What makes a minibinder better against a bacterial sugar ABC transporter ATP-binding protein?

The target is a sugar ABC transporter ATP-binding protein from Bacteria.

Target sequence: MNESGTPERQSPQAGKKGRSKRVETEILLEKINKSFGSVRALEEVTLCIEKGLTTAIVGDNGSGKSTLIKILSGNLRPDSGSITVGGRRWSRLGIAQALRLGIRTVYQDLSLDNCKNSYENVFLGCERMRGCFLDRAAMRRETEALLRRLEIHIPDLELPVRFLSGGQRQGLAIARALRTPGSALLLDEPTAAMGIRESHQTLELLKRLRAEGVTQVLVSHNIFQVFDAADRIYVMRSGKMVADVMTKSSSPEQLHALILAQENREVAG
Starting binder, 74 residues: SSLSKKEFRKKYKRYIRRIFKDLYPLFFDEDGEKIDEYEENLSAFLDWLVERDGLSEEQRKELEKIFDEVAEEN

Every structure and every binding outcome below is computed, by scoring modelled interfaces, and none is measured.

1. The first candidate changes the starting binder, which is the working design for now, by A44H. What follows for predicted binding is a large impairment. Ala44 sits on the binder's second helix, where its small side chain packs against Phe36, Lys70 and Leu76 of the target. With His44 the model no longer settles on a reliable placement, so no new contacts can be read. A likely reason is size: a bulky, polar ring replaces a methyl group in a spot that is already filled. The working design stays as it was.

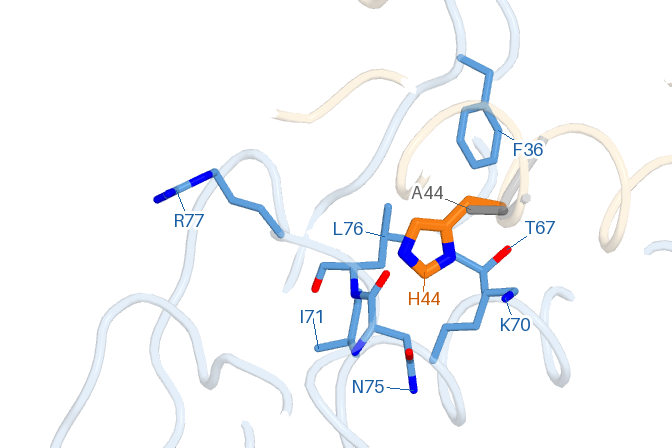
A44H, with the old side chain in gray, the new one in orange and target residues including Phe36, Lys70 and Leu76 in blue, laid onto the earlier design's pose. In every panel, a dashed line is a polar contact in that particular model; the text counts only contacts that most of the models share.

2. With E40M and A44G in place together, the binder is predicted to underperform the working design by a wide margin. In the working design, binder Glu40 packs on target Asn75, hydrogen-bonds to the backbone of Arg77 and forms a salt bridge with Arg92. Ala44 fills the same small contact as before. Neither new residue has a dependable modelled position. Met40 cannot carry the negative charge that pairs with Arg92, and Gly44 has no side chain to pack, so either loss may contribute; the pair doesn't separate them. Both mutations are dropped.

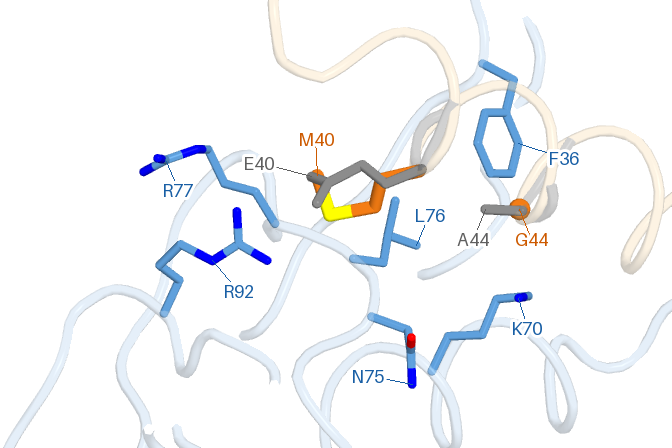
E40M and A44G laid onto the earlier design's pose, with target residues Phe36, Lys70, Asn75, Leu76, Arg77 and Arg92.

3. Once F45K and E51N are introduced, the modelled interaction between binder and target weakens greatly. Both positions are on helix 2. Phe45 packs on target Phe36, while Glu51 hydrogen-bonds to the backbone of Ser63, Gly64, Lys65 and Ser66 and forms a salt bridge with Lys65. The model gives no trustworthy placement for the replacements. Lys45 puts a charge where an aromatic ring met another, and Asn51 is neutral, so it can't pair with Lys65 by charge. Either could plausibly hurt, and this candidate can't say which matters more. The working design is still the starting binder.

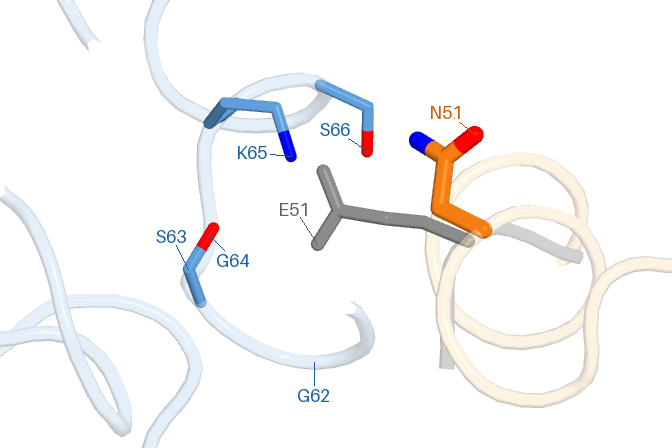
E51N laid onto the earlier design's pose, beside target residues Gly62, Ser63, Gly64, Lys65 and Ser66.

4. When you put L26P into the binder, predicted affinity for the target falls sharply. Leu26 is on helix 1 and packs on target Phe36, a simple greasy contact. Pro26 leaves the model without a convincing bound arrangement. Proline is poorly tolerated within a helix, so the damage probably reaches beyond this one contact to the shape of the helix itself. Leu26 stays.

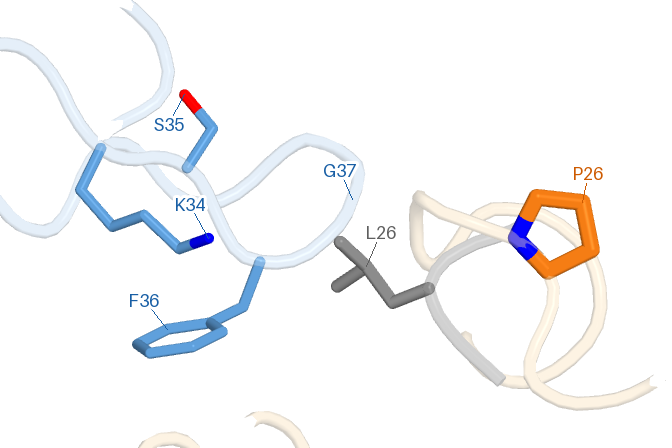
L26P laid onto the earlier design's pose, with target residues Lys34, Ser35, Phe36 and Gly37.

5. The binder is changed by K10R and G54N. What follows for predicted binding is a plain enhancement. Position 10, on helix 1, has no lasting contact with the target either before or after, and the swap keeps its positive charge. Position 54, in the loop after helix 2, only brushes target Asn61 in both versions. The one recorded shift is that Glu51 no longer packs on Ser66, which hardly accounts for a gain. The contacts leave this improvement unexplained, and the two mutations can't be ranked against each other. Both are carried forward in the new working design.

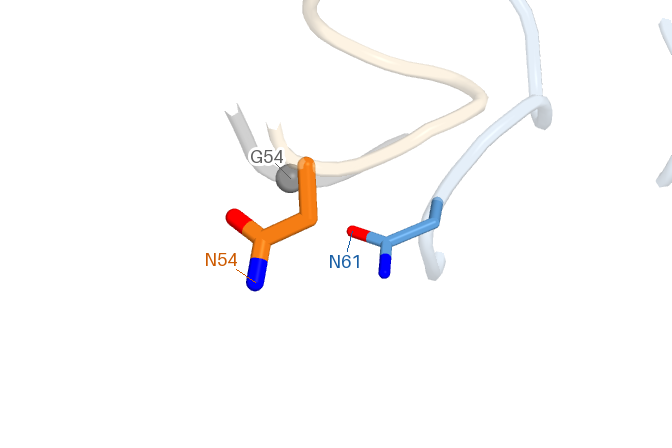
G54N in the binder's loop, with target residue Asn61.

6. With E40R and N41A in place, the binder is predicted to fall far behind the working design. Before the change, Glu40 hydrogen-bonds to the backbone of target Arg77 and pairs with the charge of Arg92. Its neighbor Asn41 makes only light contact with Lys34, Phe36 and Leu76. Neither replacement is placed with any certainty. Arg40 turns a negative charge into a positive one beside target arginines, so repulsion is a reasonable suspicion, although N41A came along and can't be cleared. Neither mutation is kept.

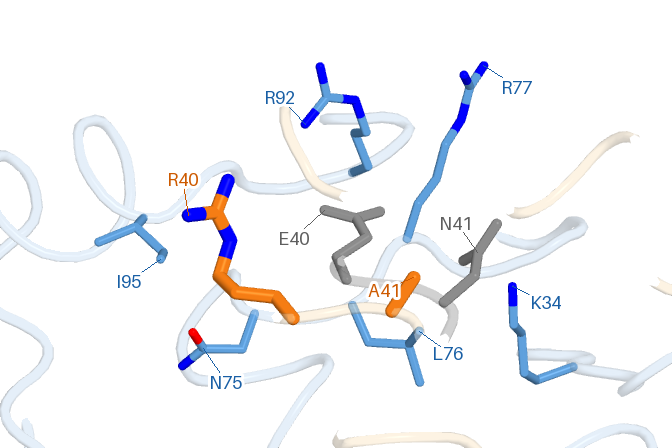
E40R and N41A, with nearby target residues including Lys34, Asn75, Leu76, Arg77 and Arg92.

7. Once S43D is introduced, the predicted interaction weakens greatly. Ser43, on helix 2, hydrogen-bonds to target Lys70. Asp43 forms a salt bridge with that same lysine, which on paper looks like an upgrade. The contacts therefore don't explain the result. What it does teach is that a modelled salt bridge, taken alone, is no guarantee of a better design. Ser43 remains.

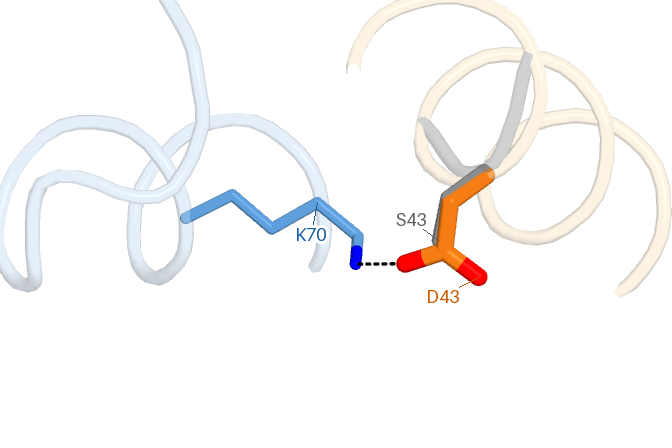
S43D, with target residue Lys70.

8. When you put E51Y into the binder, predicted affinity falls, plainly though not as drastically as in the candidate before. Glu51 in the working design hydrogen-bonds to the backbone of target Gly64, Lys65 and Ser66 and has a salt bridge with Lys65. Tyr51 holds no steady contact with the target, and the whole binder is modelled in a different pose. Tyrosine is large and carries no negative charge to offer Lys65, which may be why the old arrangement isn't kept. Glu51 stays.

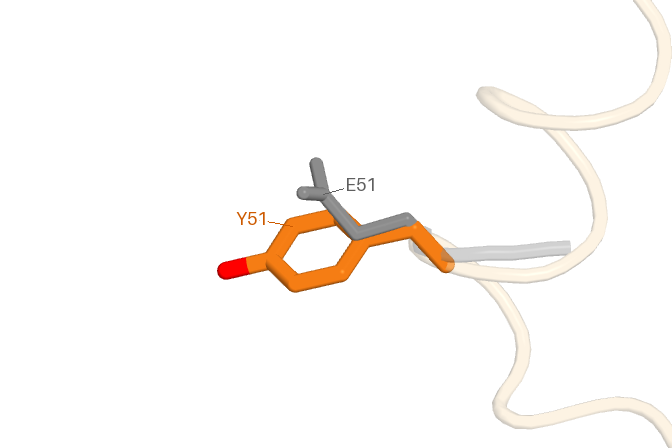
E51Y, with the old binder laid onto the new pose and no target residue close enough to be drawn.

9. The binder is changed by R52A. What follows for predicted binding is a clear enhancement. Arg52, near the end of helix 2, packs on target Gly62. Ala52 has only a faint touch with Asn61 and Gly62, so contact is lost at the mutated position itself. Next door, however, Glu51 picks up hydrogen bonds to the side chains of target Ser63 and Ser66. Removing a long, positively charged neighbor may leave Glu51 freer to engage the target. R52A joins K10R and G54N in the working design.

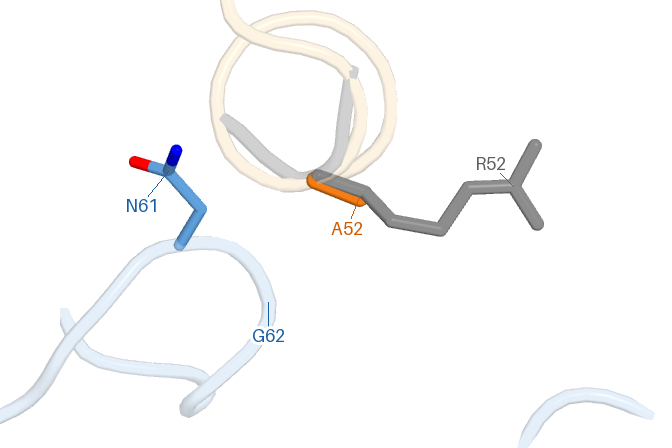
R52A, with target residues Asn61 and Gly62.

10. With L26M and E33K in place, the binder is predicted to outbind the working design, again by a plain step. Met26 packs on target Phe36 just as Leu26 did, so one greasy side chain stands in for another. Position 33, in the loop between the helices, has no lasting target contact as Glu or as Lys. The contacts are essentially unchanged and don't show where the gain comes from, or which mutation supplies it. Both enter the working design.

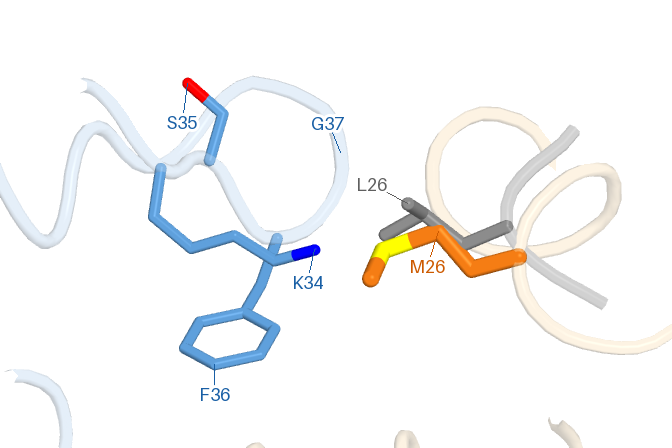
L26M on helix 1, with target residues Lys34, Ser35, Phe36 and Gly37.

11. Once D22H is introduced, the modelled interaction weakens greatly. Asp22, on helix 1, packs on target Gly37. His22 is not given a position the model can stand behind. The new side chain is bulkier and lacks aspartate's full negative charge, and either difference could be at fault. Asp22 is retained.

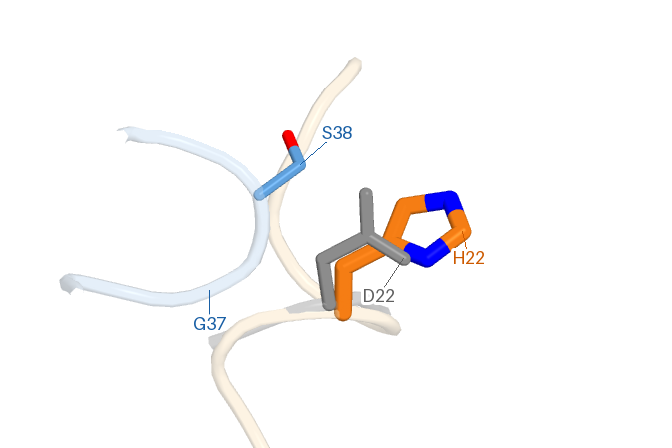
D22H laid onto the earlier design's pose, with target residues Gly37 and Ser38.

12. When you put R14K and S56T into the binder, predicted affinity for the target holds at about the same level. Neither Arg14 on helix 1 nor Ser56 in the loop after helix 2 has a steady target contact, and neither do their replacements. Both swaps are also mild: one positive charge for another, one small hydroxyl residue for another. A flat result fits that picture. With no gain to bank, the working design is unchanged.

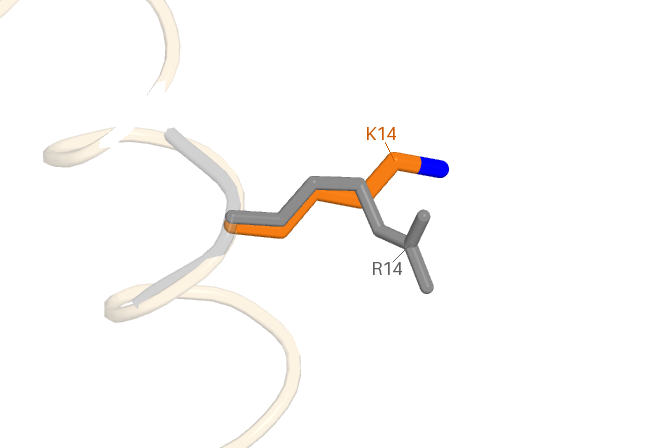
R14K on helix 1, with no target residue close enough to be drawn.

13. The binder is changed by S43E and A52Q. What follows for predicted binding is a severe impairment. Ser43's hydrogen bond to target Lys70 gives way to a glancing contact from Glu43. Gln52 stays as loosely placed near Asn61 and Gly62 as Ala52 was. Meanwhile Glu51 loses its hydrogen bonds to the backbone of Ser63 and to the side chain of Ser66. A longer side chain at position 52 may disturb Glu51, but S43E could equally be to blame. Neither is adopted.

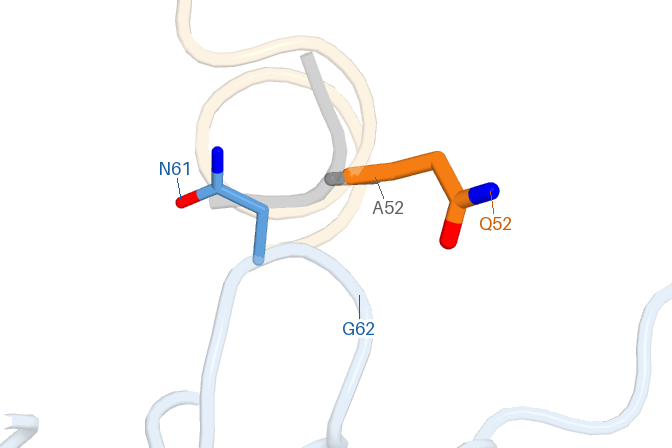
A52Q, with target residues Asn61 and Gly62.

14. With A44E and E51K in place, the binder is predicted to do far worse than the working design. Ala44 gives up its packing on Phe36, Lys70 and Leu76, and Glu44 instead pairs with target Arg162, a residue outside the original site. Glu51's broad set of hydrogen bonds, running from Gly62 to Ser66, disappears, and Lys51 finds no steady partner. The pose itself has moved. Placing a positive charge near target Lys65 is a likely contributor, though the two mutations can't be separated. Both are rejected.

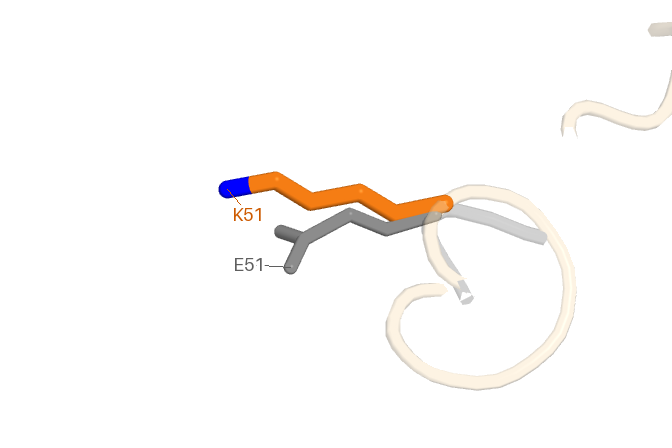
E51K, with the old binder laid onto the new pose and no target residue close enough to be drawn.

15. Once E40H and W48L are introduced, the predicted interaction weakens greatly. Glu40 packs on target Asn75 and Leu76 and hydrogen-bonds to the backbone of Arg77, while Trp48 packs broadly on Phe36, Val39 and Ala41. Neither His40 nor Leu48 gets a believable modelled position. Leucine is still greasy but smaller and not aromatic, so lost surface against the target is a fair guess, with E40H sharing suspicion. The working design stands.

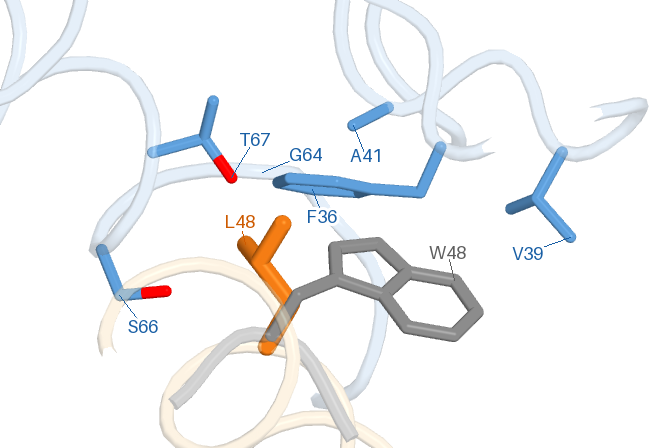
W48L laid onto the earlier design's pose, with target residues including Phe36, Val39, Ala41, Ser66 and Thr67.

The overall best is therefore the starting binder plus K10R, L26M, E33K, R52A and G54N, predicted to be far better than the start.

Final binder: SSLSKKEFRRKYKRYIRRIFKDLYPMFFDEDGKKIDEYEENLSAFLDWLVEADNLSEEQRKELEKIFDEVAEEN

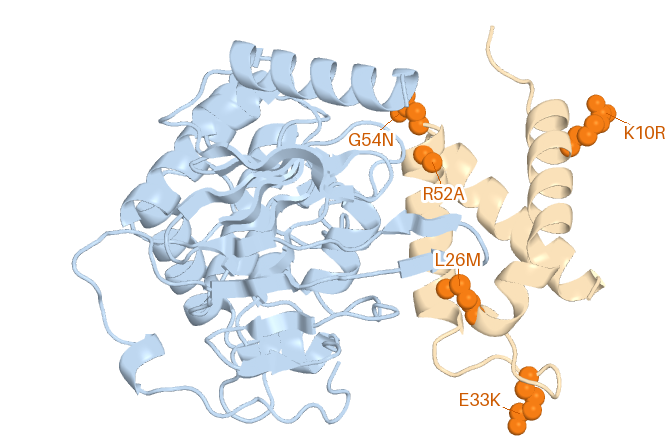
The whole final complex, with the target in pale blue, the binder in pale orange and the changed side chains as orange spheres.

So what does this target want from a binder? The predictions favor a greasy patch around target Phe36, supplied by Leu23, Met26, Phe45 and Trp48, with Trp48 reaching Val39 and Ala41. Position 26 accepts Leu or Met, but not Pro. Position 44 favors a small Ala: His fails alone, and Gly and Glu fail in company. Keep Glu at 51, where Asn, Tyr and Lys all lose, though only Tyr was tried alone. Keep Glu at 40 too, with more doubt, since every change there had a partner. Ser43 and Asp47 both engage Lys70, and adding acid at 43 is not favored. Keep Asp22 against Gly37. Beside Glu51, a short Ala52 looks better than Arg. Away from the contacts, mild swaps are the safer place to explore, even when the contacts can't say why they help.